An aspartate at the end of a helix marks one edge of an otherwise largely nonpolar site on TP_0007, an uncharacterized protein from Treponema pallidum and the target of a 77-residue minibinder. All structures and effects described here come from structure prediction, and no binding was measured.

Target sequence: MLALAEDSTIKAIVVSQAVPGVSKAFGIIKSKRPDVLLFAGEPLEPVEMLQESADIVVSQDYLFGGYAVPWVAERMGARTLVHVSFPRHMSYPGLRVRRTVMRAACTDLGLSFAHEEAPDPVDGVSDGELEDFFHKTIVKWIKKYGKETLFYCTNDAHNRPLISALLKYGGMLIGATIFDYADALGVHYAELEDVYKIREKVEKSLVASAQRGALD

Starting binder sequence: MKKLEGEIRKVEKQIEKMIKKKGERVSLVRLFGRVLILITEDGETYVFNLPKHEDANYYEAEFDKEKNEVIVTPYLL

Co-folded model of the target and the binder:
């Protein structure tokens, strides 16, 4: 990072996840090159400390996100929201708070709320084992909660295998990216391919799946 | 209207009881829809559902830092 500030052609430095030490590095860069824009995303240091040197700090509002997800779920026609996570994520106070807010928001909006566990992706679980888990388990969850159920995963690694299962058995999902859908549908894309082309391929595959009675 | 105010008073009493029992001070109040969120100076988070009532389609929450009190006001807009 500090070496970038020595390059006079650099106009901005963007850190997508501001790990501990970023505020110190930004302080040094700002003292040497006050002309360089310093952007910090998703800070792991106190925002106040980072704001002393960063020009822009962006963090996710987990309190608002806790209310917003159920709000969208209700408007999508869900009657139940299922929060899918695992012990490691629920050991983080911020993520527990978001779940608590989601539960309260469901009460406010007239939705049922439930929490379910899935395997932790960092426990040496293969992609095939995650897919097997969700294909077996989503049938049970749909029987338990009904077809008007929206799922929210706290870890992106669960999105792809869950989408694969939902396409077969029904249900709703929020928070997945276009890349998660492409992977789950078996849509191939080049790493540098234009996102709009990837989206078009995914949309075509989703339409074909919907004509066969797959996930809406 | 008295039933609504009584329900809101219950939530305010829960907040007061919680704060006094633990000796905590509120540092931040957030309100989304009818979901009231309090964050203490010690970093603890408390979440309350405000009443759903035909005479209250909007709420405001105020925090009096000097008195360490949270006041909830219903509106019909």
């Amino acid at each position: 990072m500090l070496a970038l500030a020595e390059d006079s052609t650099i106009k901005a430095i963007v850190v997508s996840q501001a790990v501990p030490g970023v505020s110190k590095a930004f302080g040094i860069i700002k003292s040497k090159r006050p002309d360089v824009l310093l952007f910090a995303g998703e800070p792991l240091e106190p925002v106040e400390m980072l704001q002393e040197s960063a020009d822009i700090v962006v963090s996710q509002d987990y309190l608002f996100g806790g209310y917003a997800v159920p709000w969208v779920a209700e408007r999508m026609g869900a009657r139940t929201l299922v929060h899918v996570s695992f012990p490691r994520h629920m050991s983080y106070p911020g993520l527990r708070v978001r779940r608590t807010v989601m539960r309260a928001a469901c009460t406010d909006l007239g939705l049922s709320f439930a929490h379910e566990e899935a395997p932790d992706p960092v426990d040496g679980v293969s992609d095939g084992e995650l897919e097997d888990f969700f294909h077996k388990t989503i049938v049970k969850w749909i029987k338990k909660y009904g077809k008007e159920t929206l799922f929210y995963c706290t870890n992106d690694a669960h999105n792809r295998p869950l989408i694969s299962a939902l396409l077969k058995y029904g249900g709703m999902l929020i928070g997945a990216t276009i890349f998660d859908y492409a992977d789950a549908l078996g849509v191939h894309y080049a790493e540098l391919e234009d996102v709009y082309k990837i989206r078009e391929k995914v949309e075509k595959s989703l339409v074909a799946s919907a004509q066969r009675g797959a996930l809406d | 209207m008295k039933k609504l105010e009584g329900e809101i008073r219950k939530v305010e009493k829960q907040i007061e009881k919680m704060i006094k029992k633990k000796g905590e001070r509120v540092s931040l109040v957030r309100l989304f829809g009818r979901v009231l969120i309090l964050i203490t100076e010690d970093g603890e988070t408390y979440v309350f559902n405000l009443p759903k009532h035909e005479d209250a389609n909007y709420y405001e929450a105020e925090f009096d830092k000097e008195k360490n009190e949270v006041i909830v006001t219903p509106y019909l807009l």

That aspartate, target D108, forms a salt bridge and hydrogen bonds with binder loop residue R34. The binder's strands cover the rest of the site: F32, V35 and I37 lie over target L63, F64, Y67, V101 and A104, while T45, V47 and N49 follow the target helix from V97 to T107. Binder R30 pairs with target D61. Each mutant is made from, and compared with, the best design so far, called the reference. All replacements are in the binder.

T45V/A61Y changes T45, which rests against target V97 from strand 3, and A61, a strand 4 residue with no stable target contact. This mutant is predicted to bind about as well as the starting design, which remains the reference. V45 still meets V97, and its resemblance to threonine in size and branching probably explains the tolerance.

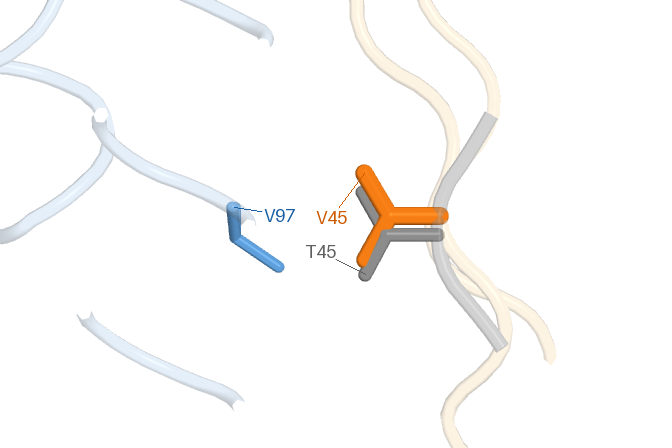
T45V beside target V97, with the old side chain in gray, the new one in orange and the target in blue. The close-ups each come from a single predicted structure, whose polar contacts are dashed; some don't hold up in repeat predictions, and the text doesn't count them.

R34N/K52R alters two loop residues: R34, the partner of target D108, and K52, which only grazes that aspartate. In the prediction, the pair appears to be neutral. N34 hydrogen-bonds to D108, while R52 takes over the salt bridge and the hydrogen bond to its backbone. One arginine may be compensating for loss of the other.

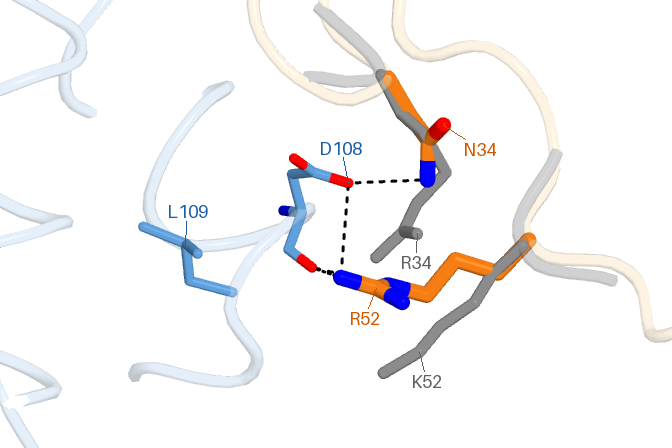
R34N/K52R with target D108 and L109.

L28Q replaces a strand 1 leucine that has no lasting contact with the target. The computed result for binding is a gain over the reference, and L28Q is carried forward. Q28 makes no stable contact either, so the interface does not explain the benefit of this more polar side chain.

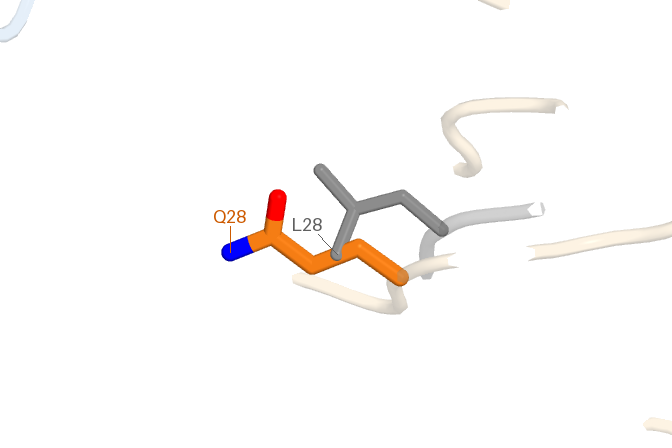
L28Q, with no target residue near enough to draw.

K3E/T45V reverses a charge in helix 1, off the interface, and removes the hydroxyl next to target V97. In silico, affinity is on par with the reference. V45 keeps the V97 contact and E3 gains none. Binder R30 now forms a salt bridge with target E203 but also lies against the like-charged R199, effects that may offset each other.

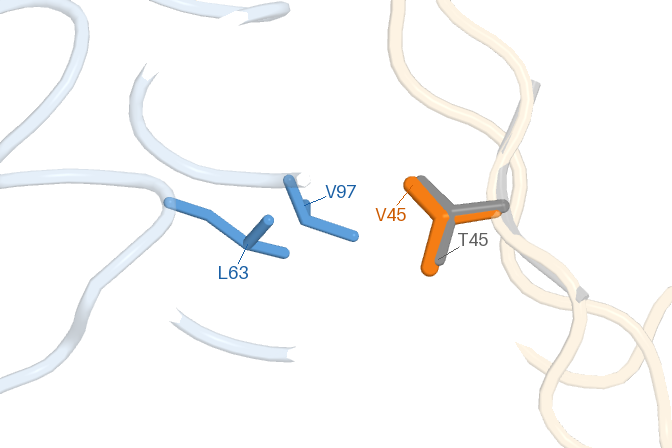
T45V with target L63 and V97, the old binder overlaid on the new pose.

I37P/T45V changes I37, which lies on target L63 and V101 from strand 2, together with the threonine facing V97. The predicted call is far worse. P37 keeps L63 but loses V101, and V45 stays on V97. Added packing by binder R30, V35 and V47 does not compensate. Proline is the likelier cause, since it shortens the nonpolar reach and lacks the backbone NH used in strand pairing, although it is not tested alone.

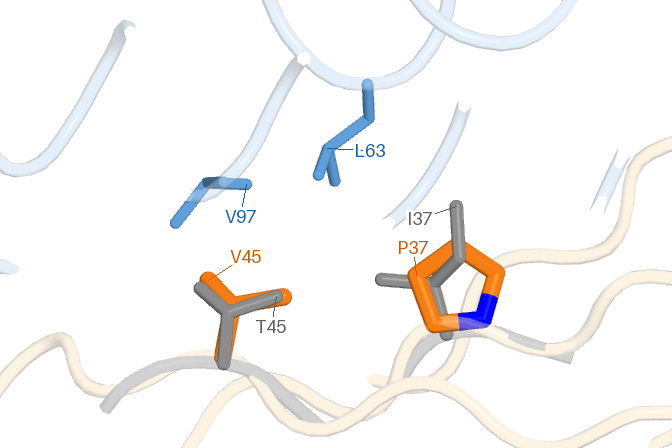
I37P/T45V with target L63 and V97, the old binder overlaid on the new pose.

T45V/I71V combines the replacement opposite target V97 with a shortening of I71, a strand 5 residue outside the interface. The mutant is expected to bind about as avidly as the reference. V45 meets V97 as threonine does and V71 stays unengaged, consistent with two conservative changes.

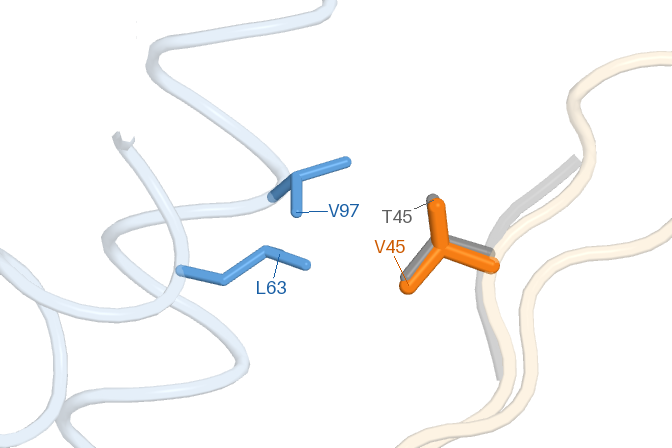
T45V with target L63 and V97.

F32W enlarges the strand 1 ring that sits on target L63, F64 and Y67. According to the model, it appears to compromise binding. W32 keeps those partners and reaches target P43, L44 and E45, hydrogen-bonding to the backbone there. The pose shifts, however: binder residues 29 to 31 find new contacts, while I37 and I39 leave L63. The bulkier indole probably gains its extra contacts at the expense of the original fit.

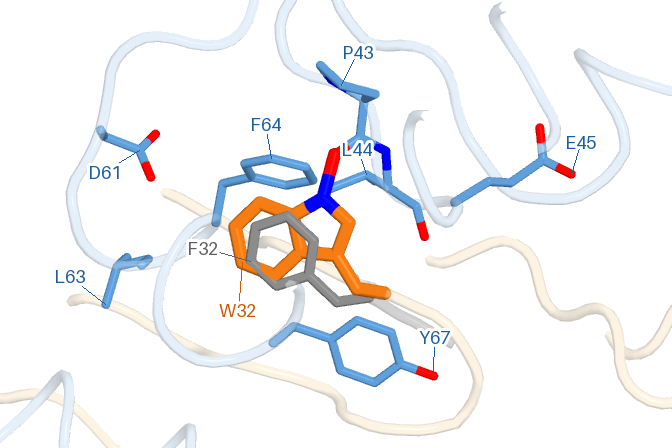
F32W with target P43, L44, E45, D61, L63, F64 and Y67, the old binder overlaid on the new pose.

K17R/T45V exchanges a helix 1 lysine that has no steady target partner, along with the threonine on target V97. The modelled result for binding is a slight loss relative to the reference. R17 remains off the interface and V45 still touches V97, so the contacts offer no explanation.

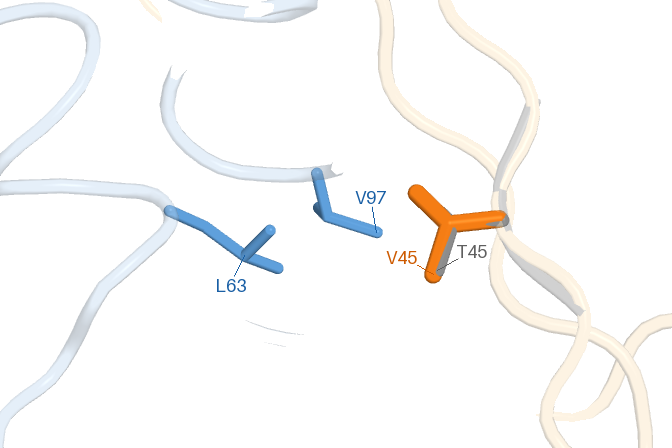
T45V shown against target L63 and V97.

I39V/L76K trims I39, which contacts target L63 from strand 2, and places a charge at L76, a loop position without stable target contact. Computed affinity improves slightly, and both replacements join L28Q in the reference. V39 only brushes target E48 and L63, and K76 finds no partner. Close packing from position 39 thus seems dispensable, though the gain cannot be assigned to either replacement.

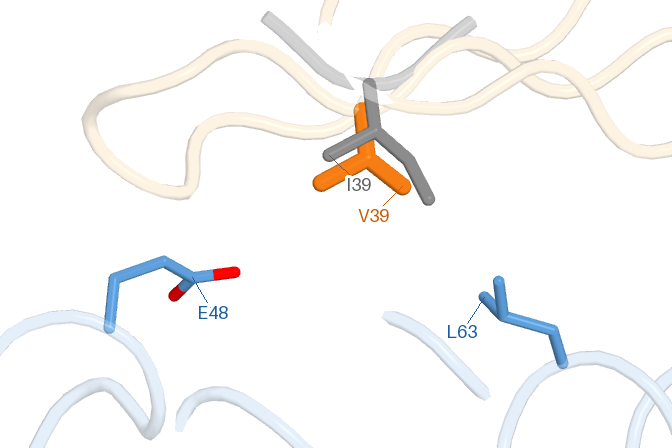
I39V with target E48 and L63.

F32L/T45V replaces the ring on target L63, F64 and Y67 and the threonine on V97. The predicted call is no difference. L32 retains F64 and Y67 but gives up L63, and V45 retains V97. Set beside F32W, this suggests that the patch accepts a smaller nonpolar side chain more readily than a larger one.

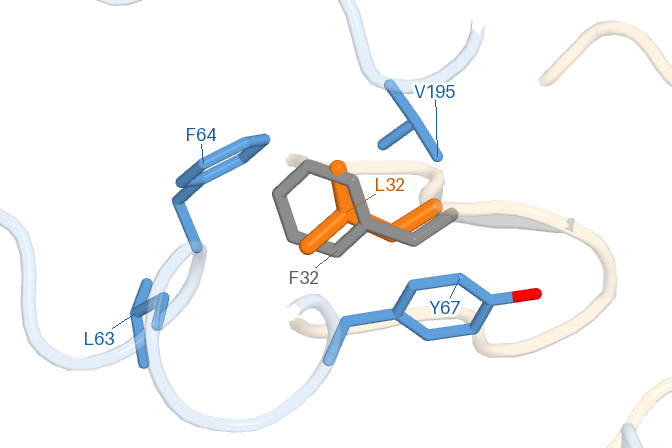
F32L with target L63, F64, Y67 and V195.

F48D/Y75F changes aromatic residues in strands 3 and 5, neither in regular contact with the target. By prediction, the mutant probably binds less avidly than the reference. The new residues also lack target contacts, although binder V47 picks up target V101. Side chains alternate along a strand, so position 48 should face away from the interface, where an aspartate might disturb the binder's core.

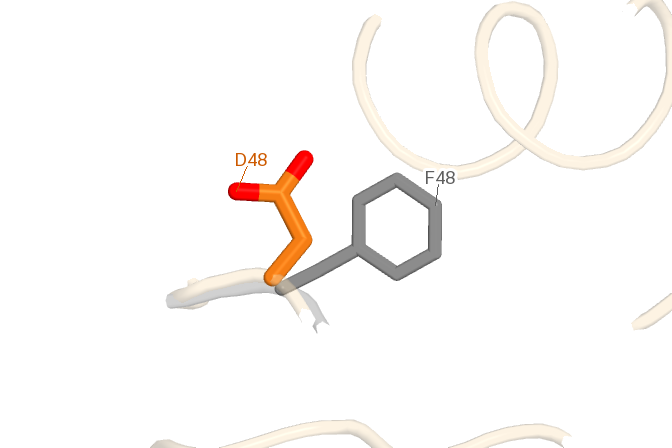
F48D, with no target residue within drawing range.

K65E/N68D makes a loop residue and a strand 5 residue acidic, both outside the interface. In the calculation, the pair appears to be neutral for binding. Neither E65 nor D68 engages the target, which is presumably why the added negative charge matters little.

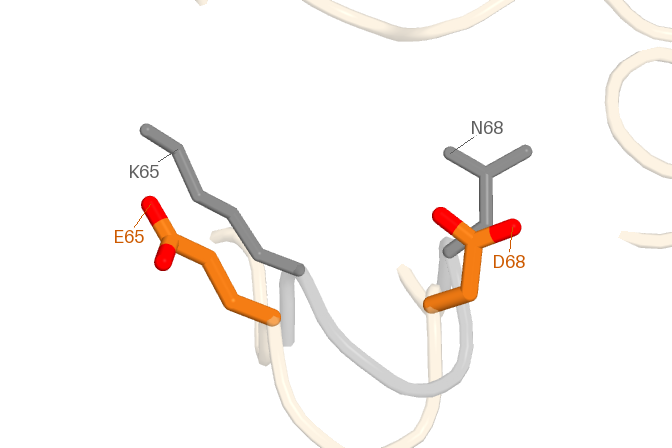
K65E/N68D, with no target residue close enough to show.

E41Y/N49L replaces loop residue E41, which skims target E48, and strand 3 residue N49, which lies against target A104 and T107 and hydrogen-bonds to the A104 backbone. The computed result for binding is a probable loss. Y41 lightly touches target P46 and M49, and L49 meets T107 and D108 without the hydrogen bond. Binder Q28 gains a hydrogen bond to E48, but R34 and V35 lose contacts with D108. The changes around position 49 are a plausible cause, though not an isolated one.

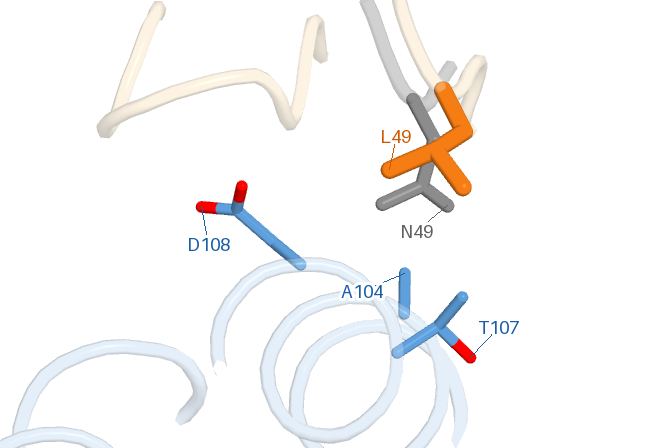
N49L with target A104, T107 and D108.

F32M/V47Q alters both the ring on target L63, F64 and Y67 and the strand 3 valine on target T100. In silico, affinity declines sharply relative to the reference. The binder cannot be placed reliably, so no new contacts can be described. A flexible methionine and a polar glutamine may weaken separate parts of the nonpolar face at once, but their shares are unknown.

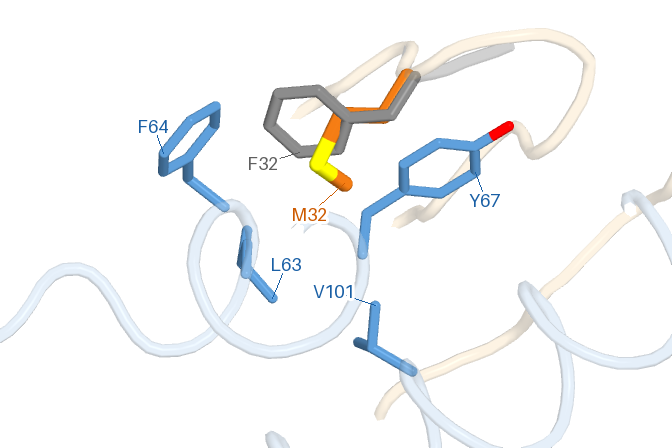
F32M with target L63, F64, Y67 and V101.

N49Y changes only the asparagine that touches target T107 and bonds to the backbone of A104. The predicted call is far worse. Y49 still lies against both residues, but the hydrogen bond is gone, and binder V47 moves from target T100 to A104. The short amide probably reaches the helix backbone in a way that a bulky ring cannot.

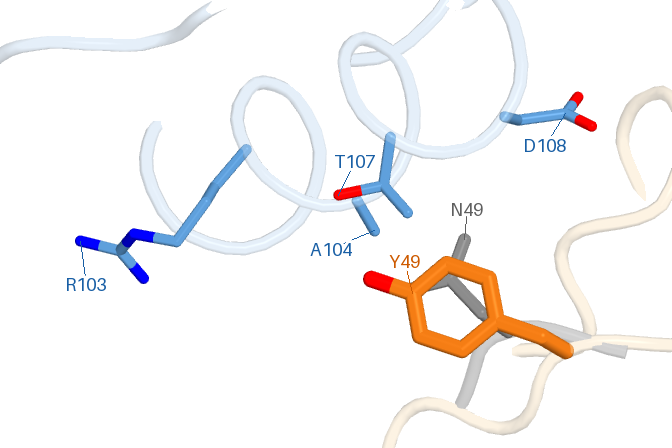
N49Y with target R103, A104, T107 and D108.

R30V/N49H replaces the strand 1 arginine paired with target D61 and the asparagine on target A104 and T107. The mutant is expected to bind far less avidly than the reference. V30 trades the salt bridge for contact with target L63. H49 keeps the packing without the hydrogen bond, and binder V47 again leaves T100. The parallel with N49Y implicates position 49, although the missing salt bridge may contribute.

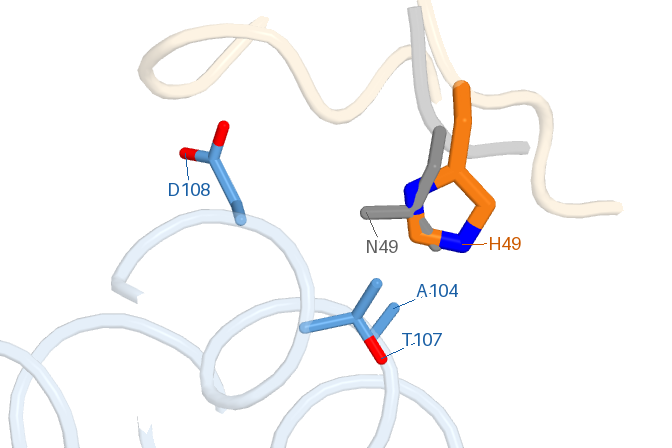
N49H with target A104, T107 and D108.

V26I/L38V enlarges a loop valine and shortens a strand 2 leucine, neither with a persistent target contact. In the model, the pair appears to boost binding slightly, and both replacements enter the reference. I26 and V38 remain off the interface, while binder V47 gains target V101. Subtle repacking within the binder may be responsible, but that contact also arises in poorer mutants and is not a sufficient explanation.

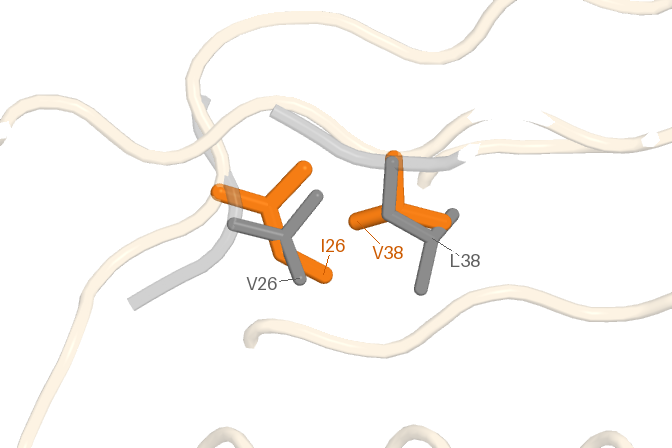
V26I/L38V, with no target residue near enough to include.

T45V, now by itself, swaps a hydroxyl for a methyl group next to target V97. The predicted result for binding is a loss relative to the reference. V45 still touches V97, but binder V47 loses its recently gained contact with V101. Earlier references lack that contact, which might explain why several mutants carrying T45V are neutral there, although their accompanying replacements blur the comparison.

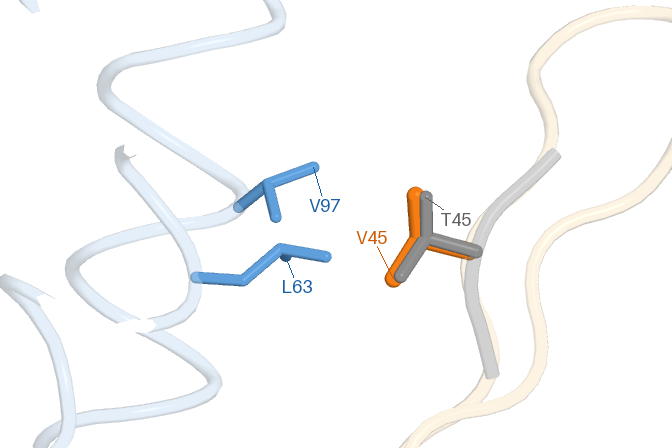
T45V alongside target L63 and V97.

The best design overall is V26I/L28Q/L38V/I39V/L76K. It is predicted to be far better than the starting binder, and its interface is modelled with moderate confidence.

Final binder sequence: MKKLEGEIRKVEKQIEKMIKKKGERISQVRLFGRVLIVVTEDGETYVFNLPKHEDANYYEAEFDKEKNEVIVTPYKL

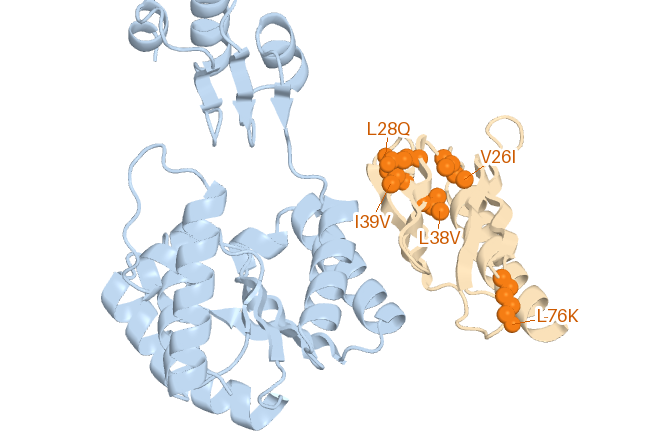
The final complex, with the target in pale blue, the binder in pale orange and the side chains that differ from the start as orange spheres.

The predictions favor a binder whose strands present moderately sized nonpolar side chains to the target's helices: F32 on L63, F64 and Y67; V35 on Y67, A104 and A105; I37 on L63 and V101; and V47 on T100 and V101. Leucine appears acceptable at binder position 32. Polar residues border this face, with R30 opposite target D61, threonine at 45 beside V97, and an arginine for D108, supplied from position 34 or, in one mutant, from 52. Asparagine is preferred at 49, where every alternative tried loses the hydrogen bond to the target A104 backbone.

The predictions disfavor tryptophan at 32, larger side chains at 49 and, in the final background, valine at 45. Proline at 37, the F32M/V47Q pair and, less certainly, aspartate at 48 also look best avoided, though the evidence comes from double mutants. The computed gains all come from replacements at the edge of the interface or outside it, with the main contact residues left intact.